Biochemist: The target is the N-terminal F0 domain of talin, and this site poses a problem of mixed chemistry: aromatic and aliphatic side chains lie beside an aspartate and backbone groups that can hydrogen-bond. How does a nanobody cover the greasy parts while accommodating the polar ones?

The target sequence: MVAITLDIVYQGKGVRKTMKFEPSNLVQDVIRIAKDKVGASGAAHDYGLIRLDEDPSKSYWLEGSKPLDYYLLRNNVNLHFYGFWVG

The starting nanobody: QVQLVESGGGLVQAEGSLRLSCLVSGDTSSIKSMGWYRQAPGKQREFVARIDFEGKIYYADSVRGRFTISKDNSKKTLYLQMGSLQPEDTAVYYCRLLGTGDYWGQGTQVTVSS

In silico complex, binder last:
């Protein structure tokens, strides 16, 4: 399988990290790894990944139980790492 | 699965203040935004204030400068501080959570007497 390169953006610390994952990785595992890489201090289950769109109604959270390839992501897509209650 | 419980409504005299609370329980990992809406008798429900997932805050023009939306992350509670209240602010106030689903609380009544 070909690795997916994602651009993880964390506004809470002004951090942007390019990370490689397998298409079969579950989103919940991606969140746990990304949390450590971006230095977020909250519990992993309080964070999510959101794909933003210029039209806010088309923006969506990635579901933790889904593999990355469920979302048909292109390389270098920006995913925003965020937790409403944790920042 | 999310539940929202509003509290803090009541009767207050004009120019008074109230603070509404919305306690969130359930899955909080995928919140796109949270906010307050209100519905006065005989009117359609209208937007009051919202915080989005990046922390950006929006207000309806009718409440800007008088109302303040905020949150307490440790208590998973959304607040609406309402100041300089007028009879026109009389309404049922609803907490809304938009995430993977669209959730509404049961509402809390605010009545402002002249």
């Amino acid at each position: 399988m070909v690795a997916i390169t994602l651009d993880i953006v964390y506004q809470g610390k002004g951090v942007r990290k390019t990370m490689k994952f397998e298409p079969s990785n579950l989103v919940q595992d991606v969140i746990r790894i990304a949390k450590d890489k971006v230095g977020a201090s909250g519990a992993a289950h309080d964070y999510g990944l959101i794909r933003l769109d210029e039209d806010p109604s088309k923006s969506y959270w990635l579901e933790g139980s889904k593999p990355l390839d469920y979302y048909l992501l292109r390389n270098n897509v920006n995913l925003h790492f965020y937790g409403f209650w944790v920042g | 699965q999310v539940q929202l419980v509003e509290s803090g409504g009541g009767l207050v005299q004009a120019e008074g203040s109230l603070r509404l609370s919305c306690l969130v329980s359930g899955d909080t990992s995928s919140i796109k935004s949270m906010g307050w809406y209100r519905q006065a008798p005989g009117k359609q429900r209208e937007f009051v204030a919202r915080i989005d997932f990046e922390g950006k805050i929006y207000y309806a023009d009718s409440v800007r400068g008088r109302f303040t939306i905020s949150k307490d992350n440790s208590k998973k509670t959304l607040y609406l501080q309402m100041g300089s209240l007028q009879p026109e602010d009389t309404a049922v106030y609803y907490c809304r959570l938009l995430g993977t689903g669209d959730y509404w609380g049961q509402g809390t009544q605010v009545t402002v007497s002249s």

Structural biologist: Nothing here is measured; every structure is computed, and each effect is judged from the predicted interface. Numbering runs sequentially along each chain, without an antibody scheme.

Initially, the binder's CDR1 residues Ile31 and Met34 rest on target Phe84 and Trp85, and its Ser30 meets target Trp61. In CDR2, Ile51 touches target Phe84, while Phe53 covers target Ile50, Leu52 and Tyr82. Framework Lys76 forms a salt bridge with target Asp46. Each mutant is compared with the parent sequence, meaning the best binder so far.

Biochemist: Is p.Ile31Val + p.Lys32Tyr + p.Phe53Ile predicted to improve on the parent sequence?

Structural biologist: No, it is roughly equal, so the parent stays. Val31 keeps target Phe84 but loses Trp85. Tyr32 leans on target Trp61, which lysine only grazes, and Ile53 retains the hydrophobic contacts without the backbone hydrogen bond to target Tyr82. Gains and losses may cancel.

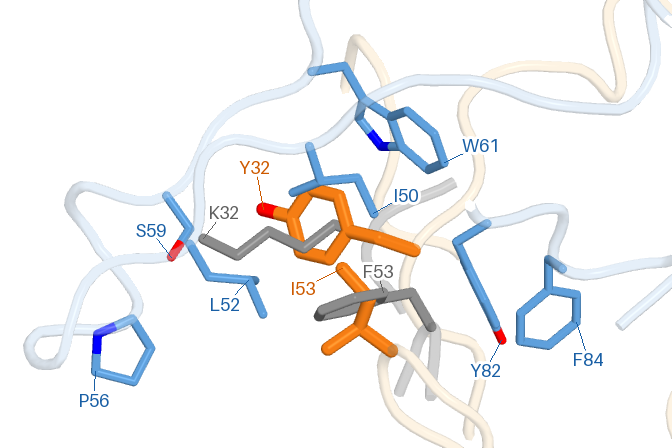
Substitutions p.Phe53Ile and p.Lys32Tyr near target Ile50, Trp61 and Tyr82, with old side chains gray, new ones orange and target residues blue. Only one of the repeated predictions is pictured each time, with dashes for its possible hydrogen bonds; the description keeps to bonds found in a majority of the models.

Biochemist: With p.Ser30Asp + p.Ile51Tyr + p.Phe53Asn, would predicted binding get stronger?

Structural biologist: No, it would weaken, and the binder cannot be placed reliably. Asparagine is a poor chemical match for target Ile50 and Leu52, but the added charge near target Trp61 or the bulk near Phe84 could also be responsible.

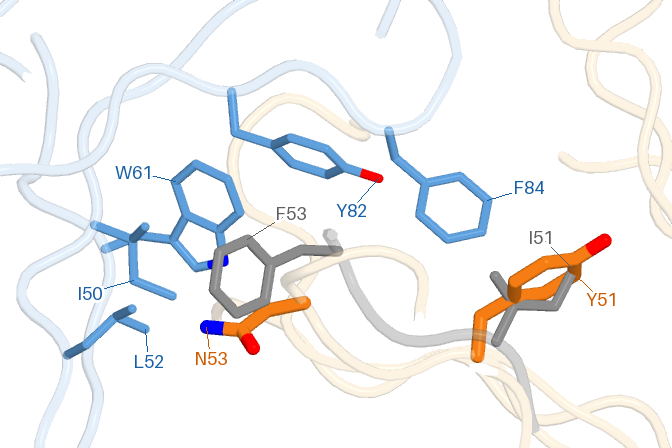
Substitutions p.Phe53Asn and p.Ile51Tyr laid onto the parent's pose, near target Ile50, Tyr82 and Phe84.

Biochemist: Would p.Phe53Leu be a step backward?

Structural biologist: No, a predicted step forward, and it becomes the parent sequence. Leucine keeps target Ile50 and Tyr82, giving up Leu52 and the backbone hydrogen bond. Neighbouring binder Glu54 gains a hydrogen bond to target His80, so the smaller side chain may let CDR2 settle differently.

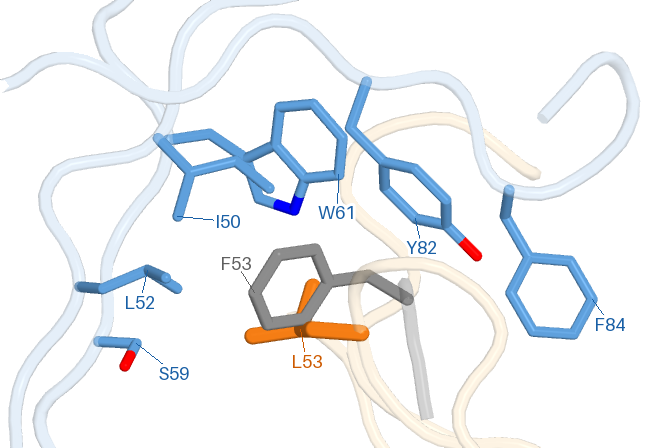
Substitution p.Phe53Leu beside target Ile50, Leu52 and Tyr82.

Biochemist: Is p.Lys32Tyr alone an improvement?

Structural biologist: No, a predicted step backward. In this parent, Lys32 donates a hydrogen bond to the backbone of target Ser59. Losing it may matter, though the mutant's placement is too uncertain to show what tyrosine does instead.

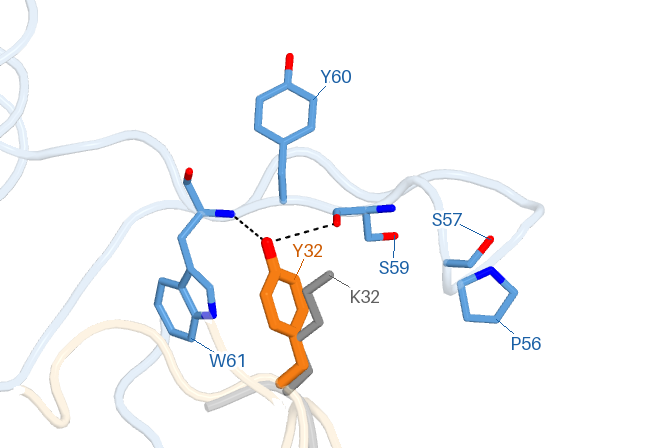
Substitution p.Lys32Tyr near target Ser59, Tyr60 and Trp61.

Biochemist: Would p.Glu54Ser strengthen binding?

Structural biologist: No, it is expected to weaken it, leaving no dependable pose. Binder Glu54 lies against target Gln11, His80 and Tyr82 and hydrogen-bonds to the histidine. Serine is probably too short to do the same.

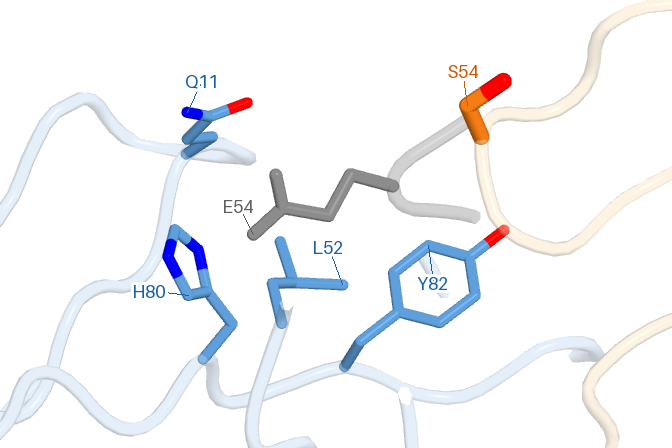
Substitution p.Glu54Ser near target Gln11, His80 and Tyr82.

Biochemist: Would p.Ser33Asn + p.Asp52Glu + p.Leu53Phe set the binder back?

Structural biologist: Yes, predicted binding worsens and the pose becomes uncertain. Restoring Phe53 undoes the earlier gain, which could contribute. Binder Ser33 has no consistent target contact and Asp52 only brushes target Tyr82, so contacts say little about their part.

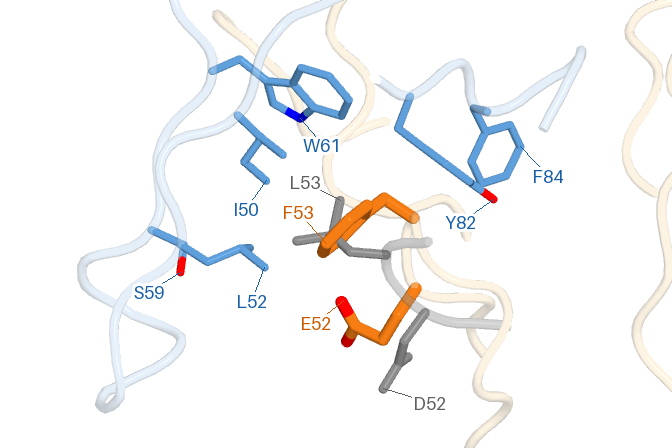
Substitutions p.Leu53Phe and p.Asp52Glu near target Ile50, Leu52 and Tyr82.

Biochemist: Does p.Lys32Tyr + p.Ile51Met improve on the parent?

Structural biologist: No, it is predicted to be worse. Tyr32 settles against target Tyr60 and Trp61, and Met51 keeps target Phe84. However, the hydrogen bond to target Ser59 goes, as does one from binder Ser30's backbone to target Trp61. The aromatic contact apparently fails to compensate.

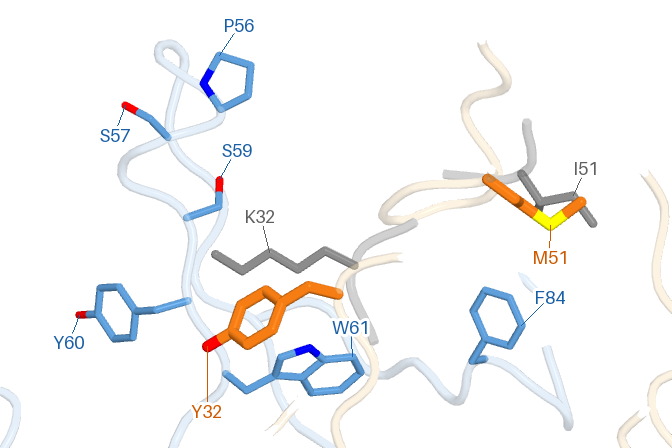
Substitutions p.Lys32Tyr and p.Ile51Met near target Tyr60, Trp61 and Phe84.

Biochemist: If the binder carried p.Ile31Asp + p.Ser33Ile + p.Gly55Lys, would it bind more strongly?

Structural biologist: No, predicted binding is far weaker, with no reliable placement. Aspartate puts charge where isoleucine meets target Phe84 and Trp85, and lysine could strain the loop where Gly55's backbone bonds to target Tyr82. Neither is separable from the change at 33.

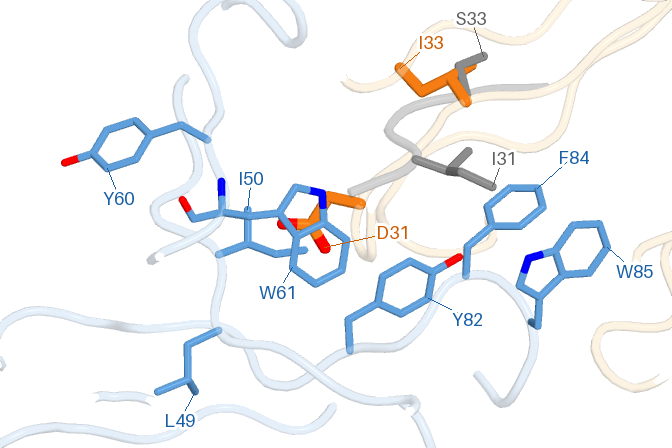
Substitutions p.Ile31Asp and p.Ser33Ile laid onto the parent's pose, near target Trp61, Phe84 and Trp85.

Biochemist: Is p.Leu53Thr a step backward?

Structural biologist: No, more like standing still in the prediction, so Leu53 stays. Threonine still touches target Ile50 and Tyr82, while the backbones of binder Asp52 and Glu54 gain hydrogen bonds to that tyrosine. These may offset its smaller nonpolar surface.

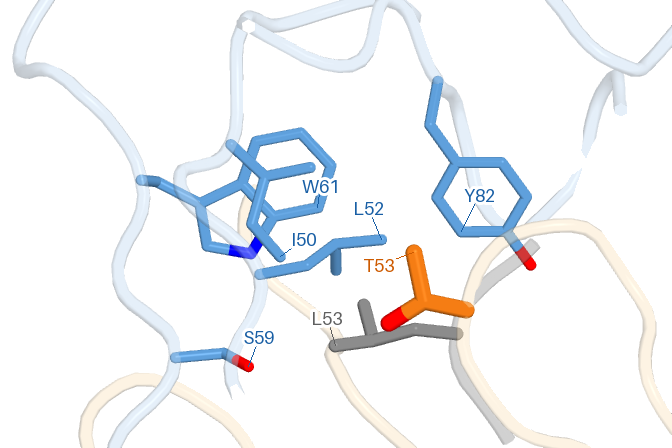
Substitution p.Leu53Thr beside target Ile50 and Tyr82.

Biochemist: Is p.Lys32Leu + p.Ile57Leu predicted to be an improvement?

Structural biologist: No, a setback, with the binder's position unresolved. Leucine cannot replace lysine's hydrogen bond to target Ser59. Binder position 57, in CDR2, makes no stable target contact in the parent, though an indirect effect remains possible.

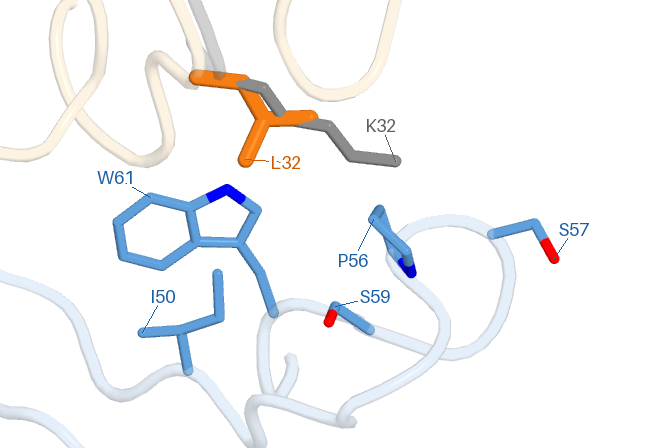
Substitution p.Lys32Leu near target Ser59 and Trp61.

Biochemist: Would p.Lys32Ile + p.Ile51Met tighten binding?

Structural biologist: No, it is predicted to loosen it, again without a trustworthy pose. Isoleucine also lacks a side-chain donor for target Ser59. The effect of methionine, at a position facing target Phe84, cannot be separated out.

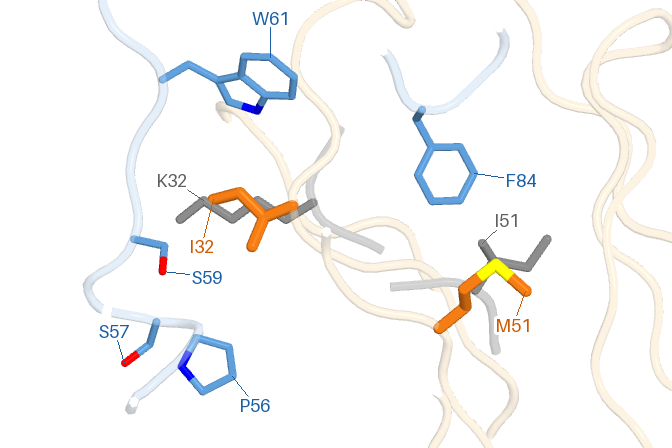
Substitutions p.Lys32Ile and p.Ile51Met near target Ser59, Trp61 and Phe84.

Biochemist: Would p.Lys32Tyr + p.Met34Ile + p.Leu53Phe be a step backward?

Structural biologist: No, a large predicted step forward, and the new parent sequence. Tyr32 now lies against target Ile50, Tyr60 and Trp61 and hydrogen-bonds to the Trp61 backbone. Phe53 spans target Ile50, Leu52, Trp61 and Tyr82. Ile34 keeps target Phe84 but releases Trp85, to which binder Thr28 gains a hydrogen bond.

This comes despite losing binder Ser30's bond to target Trp61, Glu54's to His80, and Ile31's contact with Trp85. Since Tyr32 and Phe53 each compare poorly with the previous parent alone, the three substitutions probably work together.

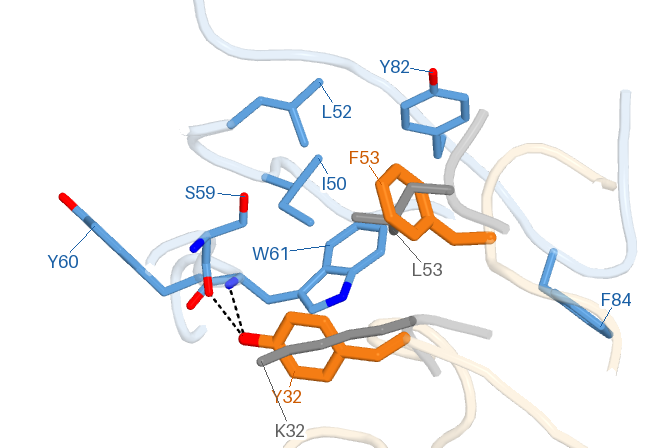
Substitutions p.Leu53Phe and p.Lys32Tyr among target Ile50, Tyr60, Trp61 and Tyr82.

Biochemist: Does p.Ile51Met + p.Leu98Asp improve on that parent?

Structural biologist: Yes, a predicted improvement, and both substitutions carry forward. Met51 touches target Phe84 as isoleucine does, and position 98, in CDR3, has no lasting target contact either way. Binder Ser29 gains a backbone-to-backbone hydrogen bond with target Gly48, but the contacts do not reveal which substitution is responsible.

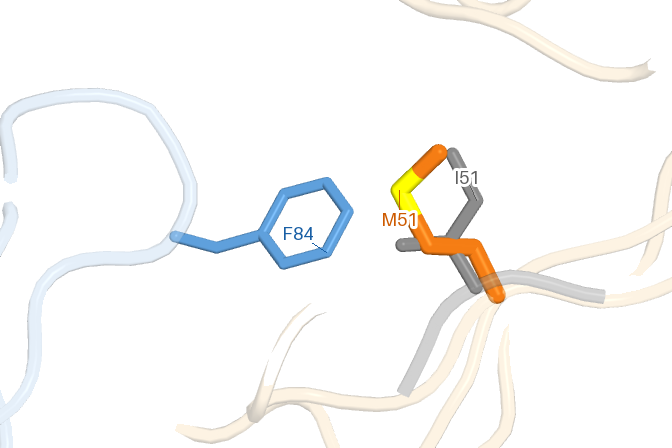
Substitution p.Ile51Met beside target Phe84.

Biochemist: With p.Ser29Leu, would binding get stronger?

Structural biologist: No, it is predicted to weaken sharply. Leucine reaches target His45 and Asp46, but the backbone bond to Gly48 disappears, along with binder Thr28's bond to target Trp85. Binder Ile31 regains Trp85, suggesting that the added bulk shifts CDR1.

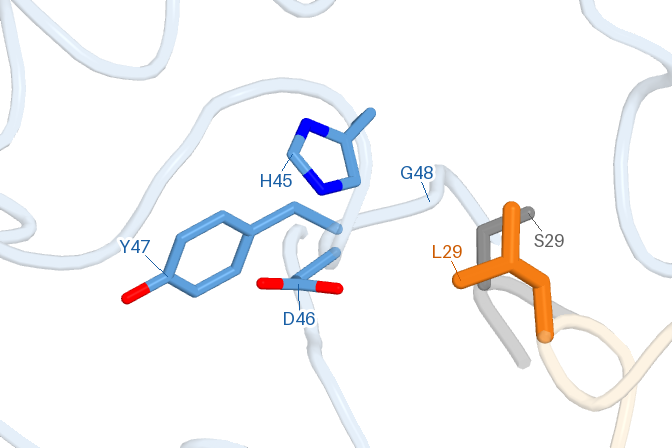
Substitution p.Ser29Leu near target His45, Asp46 and Gly48.

Biochemist: Would the reversion p.Tyr32Lys set the binder back?

Structural biologist: Yes, predicted binding worsens greatly. Lysine merely skims target Ser59, Tyr60 and Trp61, losing tyrosine's ring contacts and its hydrogen bond. This isolates Tyr32 as important in this parent, although the same residue is unfavorable in the Leu53 parent.

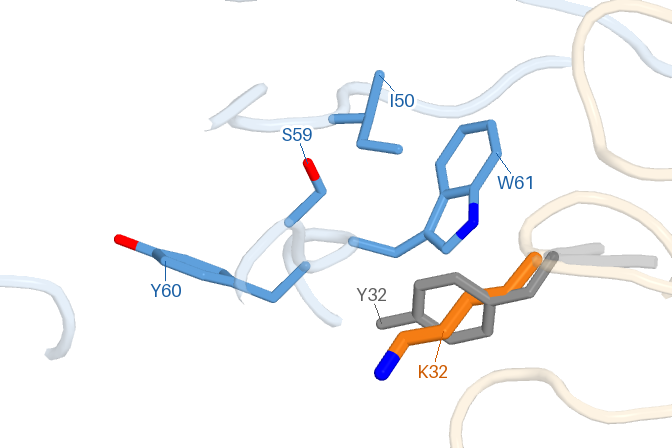
Substitution p.Tyr32Lys near target Ser59, Tyr60 and Trp61.

Biochemist: Is p.Tyr32Phe + p.Ile34Val an improvement?

Structural biologist: No, a large predicted decline. Phe32 still contacts target Tyr60 and Trp61 but lacks the hydroxyl to bond to the backbone. Val34 keeps target Phe84. Hydrogen bonds from binder Thr28 to target Trp85 and from Ile31's backbone to Trp61 also vanish. The hydroxyl probably matters, though the smaller valine may contribute.

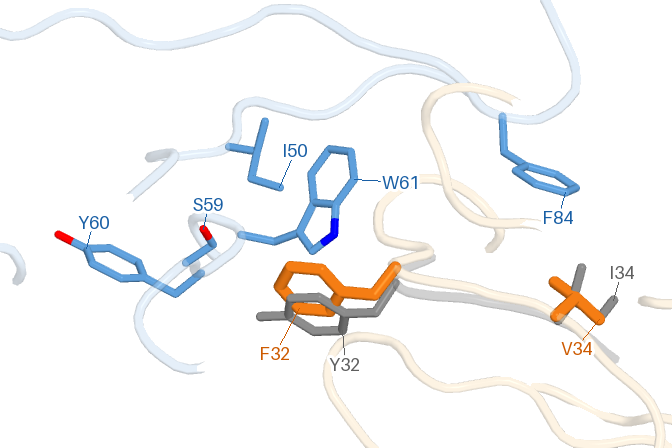
Substitutions p.Tyr32Phe and p.Ile34Val near target Tyr60, Trp61 and Phe84.

Biochemist: Would p.Ser30Arg + p.Tyr32Val + p.Phe53Trp strengthen binding?

Structural biologist: No, computed binding falls steeply. Arg30 adds contact with target Glu63, and Trp53 keeps phenylalanine's partners, but Val32 hardly reaches target Trp61. The same hydrogen bonds from binder Thr28 and Ile31 are lost. Removing tyrosine is a plausible cause, though not isolated here.

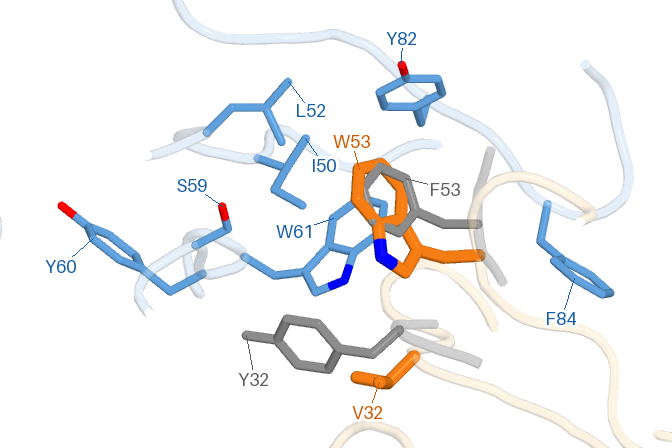
Substitutions p.Phe53Trp and p.Tyr32Val near target Ile50, Trp61 and Tyr82.

Biochemist: Is p.Ser29His + p.Glu54Arg a step backward?

Structural biologist: Yes, predicted binding worsens. His29 touches target Asp46 but forfeits the backbone bond to Gly48, as leucine does. Binder position 54 stays peripheral with either charge, which points tentatively to the histidine.

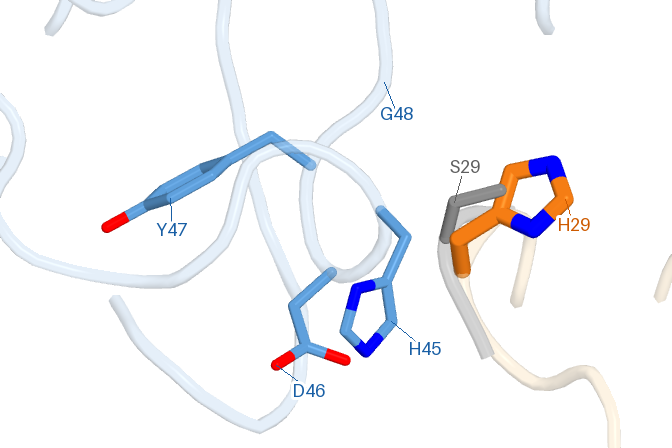
Substitution p.Ser29His near target Asp46 and Gly48.

Biochemist: Which design comes out best overall?

Structural biologist: The one carrying p.Lys32Tyr + p.Met34Ile + p.Ile51Met + p.Leu98Asp, with Phe53 restored. It is predicted to be far better than the start, with moderate confidence in its interface.

Its sequence: QVQLVESGGGLVQAEGSLRLSCLVSGDTSSIYSIGWYRQAPGKQREFVARMDFEGKIYYADSVRGRFTISKDNSKKTLYLQMGSLQPEDTAVYYCRLDGTGDYWGQGTQVTVSS

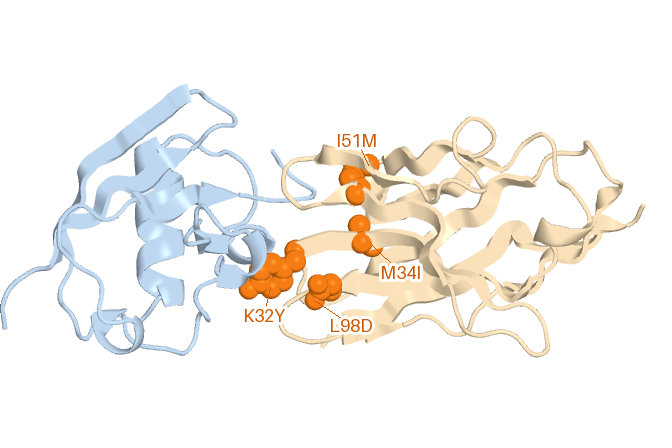
The whole final complex, with the target pale blue, the binder pale orange and side chains that differ from the start as orange spheres.

Biochemist: What does this target want from a binder?

Structural biologist: The predictions favor nonpolar cover combined with hydrogen bonds to the target's backbone. Binder Tyr32 supplies both at target Tyr60 and Trp61, when accompanied by Ile34 and Phe53. That phenylalanine covers the patch around target Ile50 and Tyr82, where leucine or threonine also serves in the Lys32 background. Hydrophobic side chains at binder positions 31, 34 and 51 surround target Phe84, and a small serine at 29 appears to let the backbone reach target Gly48.

Binder Thr28 hydrogen-bonds to target Trp85, which also rests against framework Val24, Lys71, Asn73 and Lys76. Lys71 bonds to the target's Phe84 backbone and Lys76 pairs with its Asp46, though none of these positions is varied.

The predictions argue against bulk at 29, against replacing Tyr32 once its partners are in place and, less certainly, against charge at 31. They also caution against judging a substitution apart from its neighbours.